Engineer: The target is an AA1-like domain-containing protein from Aspergillus subgenus Nidulantes.

Target sequence: MKCFTVLSATILAIASSASAELGFALGPLTVQTLTESKTARTDFTVRDLDHGGTTTCSTAWIIGDLDNPSPWYECNDTSFQFRFPAGIADVEQYALEITRTTDAGTVIGDANLDSHGEDPAYVCQSPGETPGTDTECKVVRGGVVASPI

Starting antibody Fv: VH: DVQLQESGPSLVKPSQTLSLTCSVTGDFTGFLLGSWIRKFPGNRLEYMGYVTYSGSTYYNPSLKSRISITRDTSKNQYYLDLNSVTTEDTATYYCANDDLDYWGQGTLVTVSA VL: DIVLTQSPATLSVTPGNSVSLSCRASQSVYDLLHWYQQKSHESPRLLIKYASILQSGIPSRFSGSGSGTDFTLSINSVETEDFGMYFCQQDFYKSVTFGGGTKLEIK

Here is the predicted structure of the unmutated complex.
Amino acid sequence: MKCFTVLSATILAIASSASAELGFALGPLTVQTLTESKTARTDFTVRDLDHGGTTTCSTAWIIGDLDNPSPWYECNDTSFQFRFPAGIADVEQYALEITRTTDAGTVIGDANLDSHGEDPAYVCQSPGETPGTDTECKVVRGGVVASPI
Amino acid sequence: DVQLQESGPSLVKPSQTLSLTCSVTGDFTGFLLGSWIRKFPGNRLEYMGYVTYSGSTYYNPSLKSRISITRDTSKNQYYLDLNSVTTEDTATYYCANDDLDYWGQGTLVTVSA
Amino acid sequence: DIVLTQSPATLSVTPGNSVSLSCRASQSVYDLLHWYQQKSHESPRLLIKYASILQSGIPSRFSGSGSGTDFTLSINSVETEDFGMYFCQQDFYKSVTFGGGTKLEIK
């Protein structure tokens, strides 16, 4: 089914509301915690399911020192940004927000990355398969979608 | 740089348990799940299930309680057990990683009296 | 389960011509649709992930498009090495399913 993307309108005097029905697909996505440096890093691809476009995003932090909420980070395509709205106390369970700003306006999506429960799409391993990692996490089959909010 | 290889019997009698081993060697970057897939005569592919590093599993509902997938991380191996086989379980069995981009070469298992 | 229906079942083509293979999902799988090639006596080979992302080492004559329920694999200027089976696969939600396949054969 091919859907029409509805580009919409404004609030008050200023135009700007991007329509979004599907949100952002996340994957590939990895998170690693590194033994020697006591740091963590994330790397992921974001695909805008409503308006098209794909980018890669990444950041790193010292374990225990990530702000809550985190700053907004730019992705390689700077129309995309992301943050951790509740920080990351546990790399196996955290929230992620994605924004995309285009001529059509700004869309925000959110997702929870949680490795627990039945048939998780986000899976973690301790110790990691990559040498030097304490924990390694990955979005696997089924993907994760940051739904519009 | 990840290599997977299936091993086990090529002939199994009806009502027995089909048991296969997947051995994983090489670069393990990003290898968090071990999957099993089979291809029936006539080119139909069926995803059978996976096991995670922590031992959590997913099984295709069509296989119900006949299937068990387990792992031994110290040997870099994971295993398929399929109980109570019939001739309809004759297929080529593959193991694969979580992204299904690295596959073993496949092993044909024939179920026959 | 999400059913993937591939069409046509068999596609005969003269090398040098271009073809398109269809995969339709019984419900939206977003862009979580992937394409594989399998030649006789070989393992499946991943060509395209996420509907349109060409995998490393795959010739640029392959491309994928679509989202939601309708997906297409295109092969521009088919070569003799391209003949074989093509499968789509989805991994949205709690399931992994494959399409029934399209056989690409020489005309």
């Amino acid at each position: 089914m091919k859907c029409f993307t509805v580009l919409s309108a404004t609030i008050l005097a200023i135009a700007s509301s991007a329509s979004a029905e599907l949100g952002f697909a996340l994957g590939p996505l990895t998170v690693q915690t590194l033994t020697e440096s006591k740091t963590a890093r994330t790397d992921f691809t974001v695909r805008d399911l409503d308006h098209g476009g794909t980018t890669t995003c990444s950041t790193a932090w010292i374990i225990g020192d990530l702000d809550n909420p985190s700053p907004w980070y730019e992705c390689n395509d700077t129309s995309f940004q992301f943050r951790f709205p509740a920080g990351i106390a546990d790399v196996e369970q955290y929230a992620l927000e994605i924004t995309r700003t285009t001529d059509a306006g700004t869309v925000i999506g959110d997702a929870n990355l949680d490795s627990h429960g039945e048939d998780p799409a986000y899976v973690c391993q301790s110790p990691g398969e990559t040498p030097g990692t304490d924990t390694e996490c990955k979005v696997v089959r089924g993907g994760v979608v940051a739904s519009p909010i | 740089d990840v290599q997977l290889q299936e091993s086990g019997p090529s002939l199994v009698k009806p009502s027995q348990t089909l048991s296969l081993t997947c051995s994983v060697t090489g670069d393990f970057t990003g290898f968090l799940l071990g999957s099993w897939i089979r291809k029936f005569p006539g080119n139909r592919l069926e995803y059978m299930g996976y096991v995670t590093y922590s031992g959590s599993t997913y099984y295709n509902p069509s296989l119900k309680s006949r299937i068990s997938i387990t792992r031994d991380t110290s040997k870099n191996q994971y295993y398929l057990d399929l109980n109570s086989v019939t001739t309809e379980d004759t297929a080529t069995y593959y193991c694969a990683n979580d992204d299904l981009d690295y596959w073993g070469q496949g092993t044909l298992v024939t179920v026959s009296a | 389960d999400i059913v993937l229906t591939q069409s046509p079942a068999t596609l005969s083509v003269t090398p040098g011509n271009s073809v398109s293979l269809s995969c339709r999902a019984s419900q939206s799988v977003y862009d979580l649709l992937h394409w594989y090639q399998q030649k006789s006596h070989e393992s499946p080979r991943l060509l395209i992930k996420y509907a349109s992302i060409l995998q490393s080492g795959i010739p640029s004559r392959f491309s994928g498009s679509g989202s939601g329920t309708d997906f297409t694999l295109s092969i521009n200027s088919v070569e003799t090495e391209d003949f074989g089976m093509y499968f789509c696969q989805q991994d949205f939600y709690k399931s992994v399913t494959f399409g029934g396949g399209t056989k690409l054969e020489i005309k």

How does it sit?

Analyst: Every structure and binding outcome here is computed, not measured. Numbering runs sequentially along each chain. The heavy chain covers target V123, Q125 and V140, while heavy D98 and D99 form salt bridges with target K138. The light chain meets target R141 and G142, and a patch including L22, R47 and L49.

Engineer: Heavy Y53 rests on target Q125, and heavy D99 pairs with K138. Briefly, how do Y53P and D99E together change binding?

Analyst: They leave predicted binding as is, so the parent stays. Proline only grazes target V123 to Q125, while glutamate keeps the salt bridge. The tyrosine ring seems dispensable.

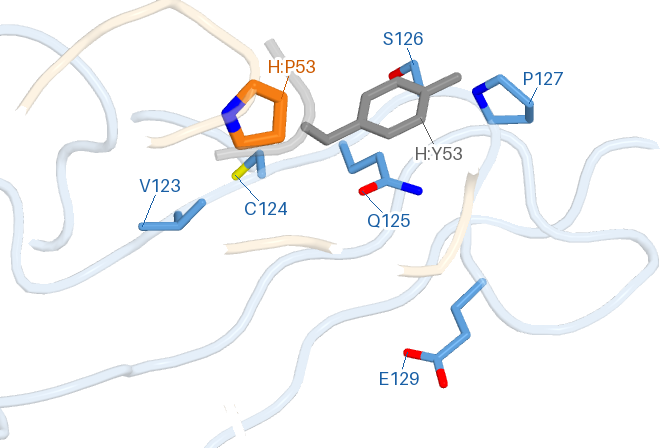
Heavy Y53P near target V123, C124 and Q125, with the old side chain gray, the new one orange and target residues blue. Each close-up shows one of several predicted models, with close polar atoms joined by dashes; the text follows the consensus of the predictions, so the two can differ.

Engineer: Light Y30 lies against target L22 and L49, and light Y93 skims R141. Do Y30S and Y93R make a stronger partner?

Analyst: No, a weaker one is predicted, and the parent stays. The mutant has no reliable placement. Losing cover over the leucines could hurt, as could putting arginine near R141.

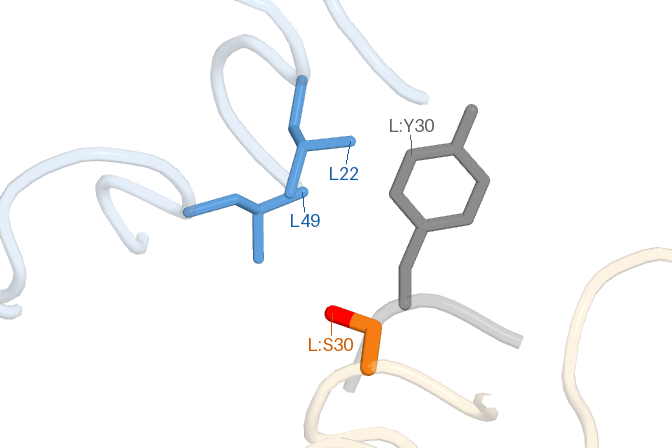
Light Y30S with target L22 and L49.

Engineer: Light D91 leans on target R141. Should I worry that D91Y might wreck binding?

Analyst: Yes, binding is predicted to worsen, so the edit is dropped. The pose is uncertain, but a bulky ring may fit poorly where a small acid meets the arginine.

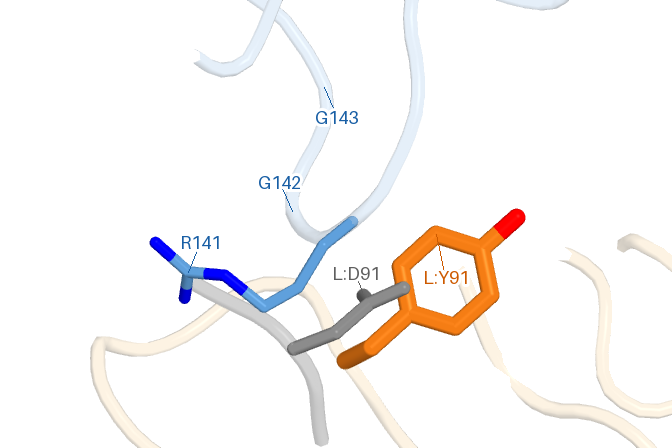
Light D91Y with target R141, G142 and G143.

Engineer: Heavy Y58 touches target D119. How does Y58R look?

Analyst: Unremarkable, with predicted binding unchanged and the parent retained. Arginine gains a salt bridge to D119 but approaches positively charged R141, and light K94 loses its backbone hydrogen bond to R141. These effects may cancel.

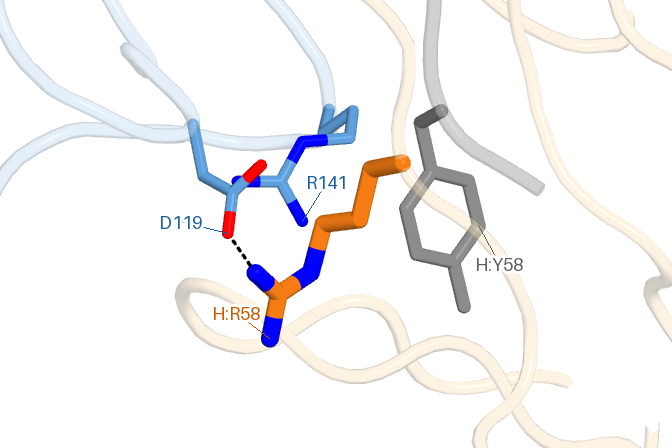
Heavy Y58R with target D119 and R141.

Engineer: Light Y30 covers target L22 and L49, and light D91 meets R141. How would binding shift with Y30I and D91W?

Analyst: It is expected to weaken, so neither is kept. No dependable pose explains why, though an aromatic at light 91 echoes the D91Y result.

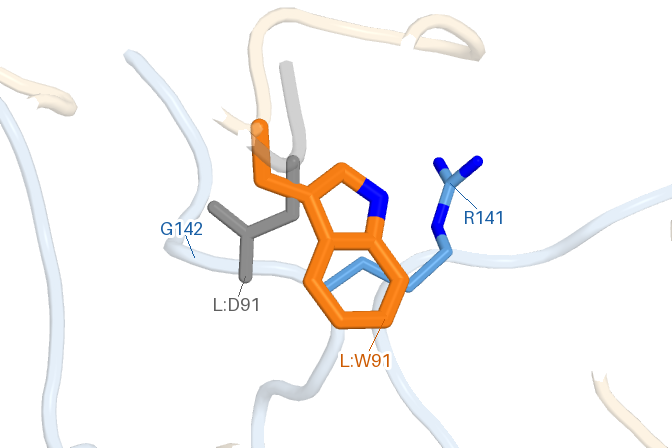
Light D91W with target R141 and G142.

Engineer: Heavy L32 contacts target V123, Q125 and K138, and light K94 has that backbone bond to R141. What do heavy L32F and light K94Y do?

Analyst: They boost predicted binding, and this mutant becomes the parent. Phenylalanine keeps leucine's contacts and adds target E136, C137 and V140, while tyrosine settles against D119 and P120. Broader coverage probably helps, but the credit cannot be divided.

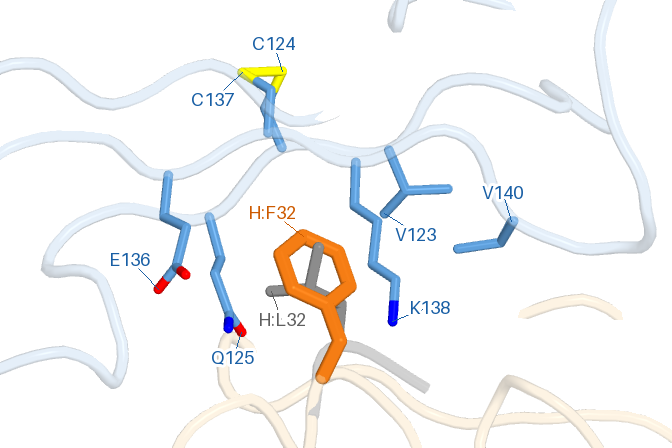
Heavy L32F with target V123, Q125, E136, C137, K138 and V140.

Engineer: Heavy F32 now spans that strand surface, while heavy L100 has no lasting target contact. Do F32Y and L100F give a stronger partner?

Analyst: No, a weaker one by prediction, so the parent stands. Tyrosine hydrogen-bonds to target E136 but loses V123, C137 and V140, and F100 only brushes R141. The hydroxyl may pull the ring off the hydrophobic surface, though L100F could also contribute.

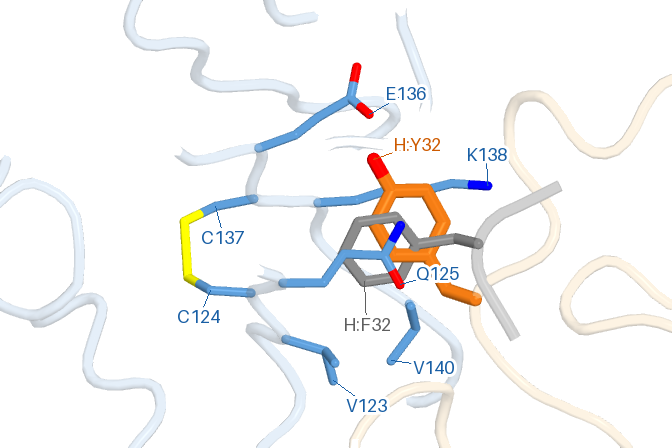
Heavy F32Y with target V123, Q125, E136, C137, K138 and V140.

Engineer: Heavy Y53 touches target Q125, including a backbone hydrogen bond, and light S95 has no steady partner. Could Y53H and S95E spoil binding?

Analyst: They seem to leave modelled binding alone, and the parent stays. Histidine keeps the contact without the bond, and glutamate hardly reaches R141. Heavy 53 again looks tolerant.

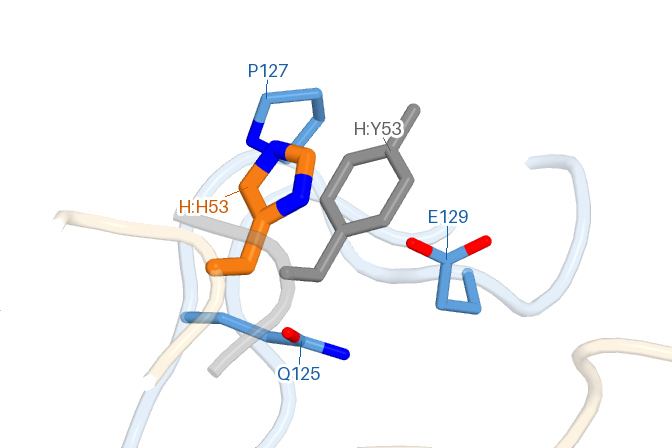
Heavy Y53H with target Q125, P127 and E129.

Engineer: Heavy D99 pairs with target K138, and light D91 touches R141 and hydrogen-bonds to the G142 backbone. How do D99E and D91W look?

Analyst: Poor: predicted binding deteriorates, and both are dropped. Glutamate retains the salt bridge, whereas tryptophan touches R141 and G142 without the hydrogen bond. Light 91 is the likelier cause, since every aromatic mutant there fares worse.

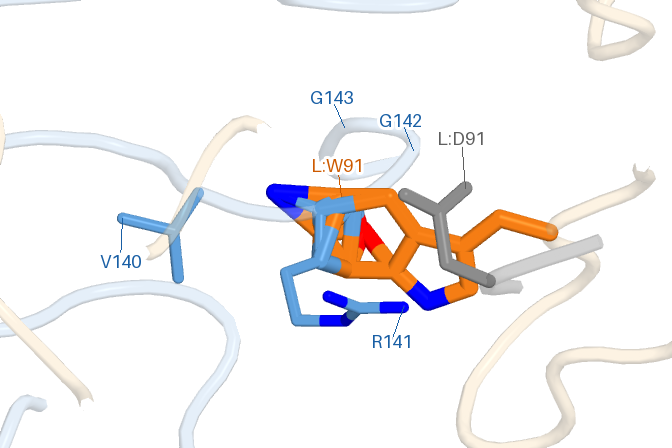
Light D91W with target V140, R141, G142 and G143.

Engineer: Heavy S56 makes no consistent contact, and light Y94 sits against target D119 and P120. How would S56R and Y94N shift binding?

Analyst: It is predicted to strengthen, making this the parent. Arginine reaches P120 and hydrogen-bonds to the backbone of target S115 and G117. Asparagine keeps D119, and light Y50 picks up P28. Arginine's reach into the loop is a plausible reason, but neither edit is tested alone.

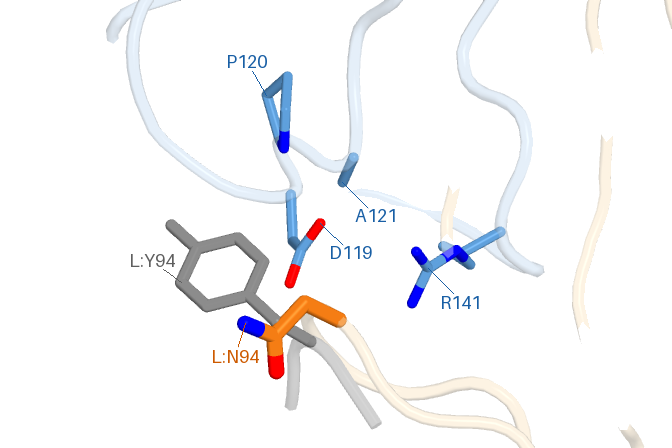
Light Y94N with target D119, P120, A121 and R141.

Engineer: Light L32 touches target G142 and G143. How does light L32F change binding?

Analyst: It boosts predicted binding greatly, and this mutant is the new parent. The ring bridges target A25 and G143, whose tiny side chains probably leave room for a broad, flat face. Contacts also appear from light F92 to G143, heavy S54 to Q125 and heavy R56 to V123, suggesting the whole Fv seats better.

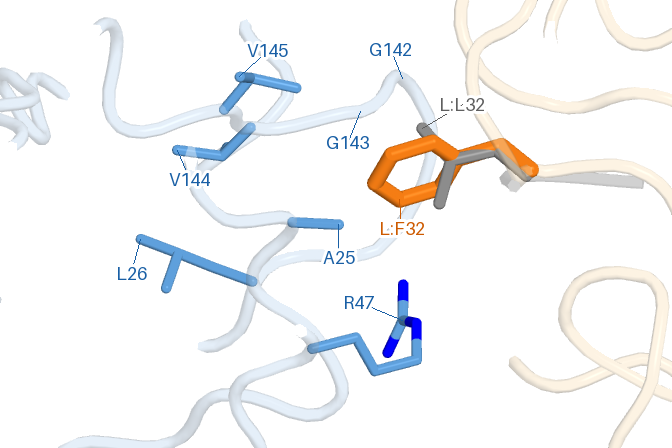
Light L32F with target A25, G142, G143 and V145.

Engineer: Light F92 lies over target G143 and V145, sharing a backbone hydrogen bond with G143. Does F92H make a stronger partner?

Analyst: No, an equivalent one is predicted, so the parent remains. Histidine holds no steady contact, but light F32 takes up V145 and light D91 bonds to the G142 backbone, perhaps compensating.

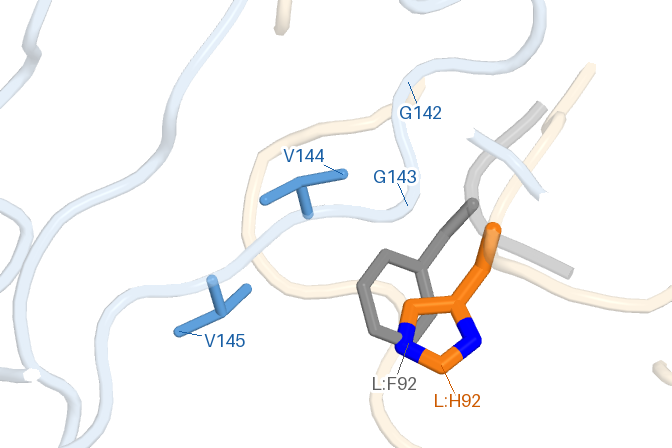
Light F92H with target G143 and V145.

Engineer: Heavy Y58 still touches target D119. Should I worry about Y58F?

Analyst: No, it appears to leave computed binding alone, and the parent is kept. Phenylalanine retains D119 and gains R141, which heavy Y50 loses. The hydroxyl seems unnecessary.

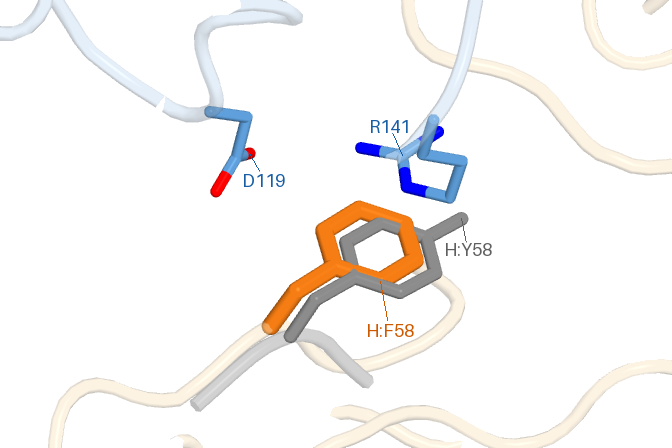
Heavy Y58F with target D119 and R141.

Engineer: Heavy F31 only grazes target E129. How does F31H look?

Analyst: Unremarkable: predicted binding holds level, and the parent stays. Histidine is just as marginal, which probably explains it, although heavy F32 gains a backbone hydrogen bond to E129.

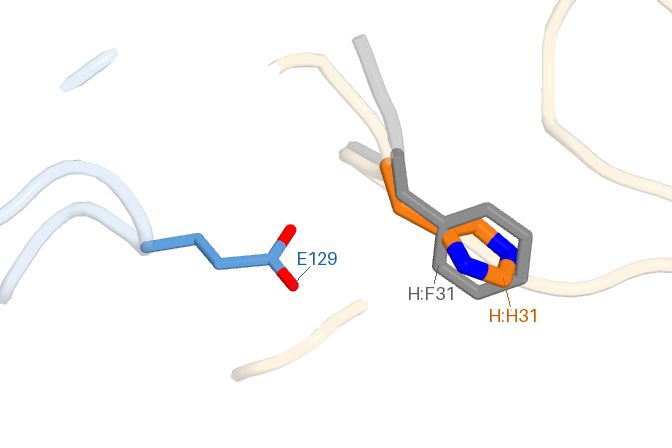
Heavy F31H with target E129.

Engineer: Light F32 bridges target A25 and G143, and light Y50 covers G27, P28 and R47. How would F32I and Y50D shift binding?

Analyst: It is predicted to weaken sharply, so both are discarded. Isoleucine reaches only G142. Aspartate forms a salt bridge with R47 but gives up G27 and P28, and heavy S54 loses Q125. The charge pair apparently cannot make up for the lost rings, though their separate costs are unknown.

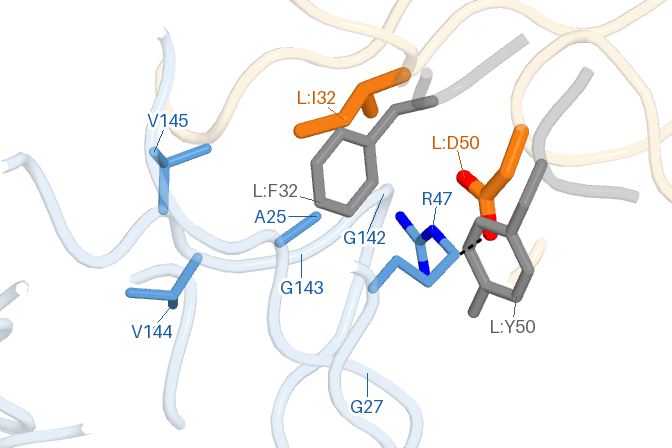
Light F32I and Y50D with target A25, G27, R47, G142 and G143.

Engineer: Which design is best overall?

Analyst: The one carrying heavy L32F and S56R with light L32F and K94N. It is predicted to bind far better than the start, with a confidently modelled interface.

Final sequence: VH: DVQLQESGPSLVKPSQTLSLTCSVTGDFTGFFLGSWIRKFPGNRLEYMGYVTYSGRTYYNPSLKSRISITRDTSKNQYYLDLNSVTTEDTATYYCANDDLDYWGQGTLVTVSA VL: DIVLTQSPATLSVTPGNSVSLSCRASQSVYDFLHWYQQKSHESPRLLIKYASILQSGIPSRFSGSGSGTDFTLSINSVETEDFGMYFCQQDFYNSVTFGGGTKLEIK

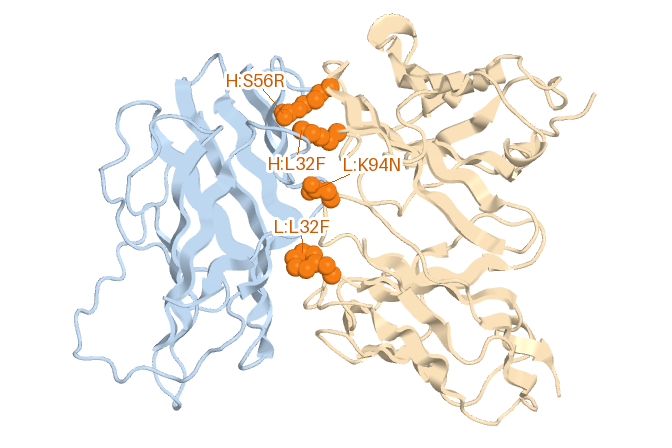
The final complex, with the target pale blue, the binder pale orange and side chains that differ from the start as orange spheres.

Engineer: What does this target want from a binder?

Analyst: The predictions favor phenylalanine at light 32, across target A25 and G143, which is the clearest single gain. With evidence only from paired edits, they also favor phenylalanine at heavy 32 over V123 and V140, arginine at heavy 56 reaching the S115 loop, asparagine at light 94, and tyrosines at light 30 and 50.

They support keeping aspartate at light 91, beside target R141 and G142. Acids at heavy 98 and 99 pair with K138, though their removal is untested. Heavy 31, 53 and 58 and light 92 appear to tolerate change. The predictions argue against aromatics at light 91 and, less cleanly, against tyrosine at heavy 32 or trading broad ring contacts for a lone salt bridge.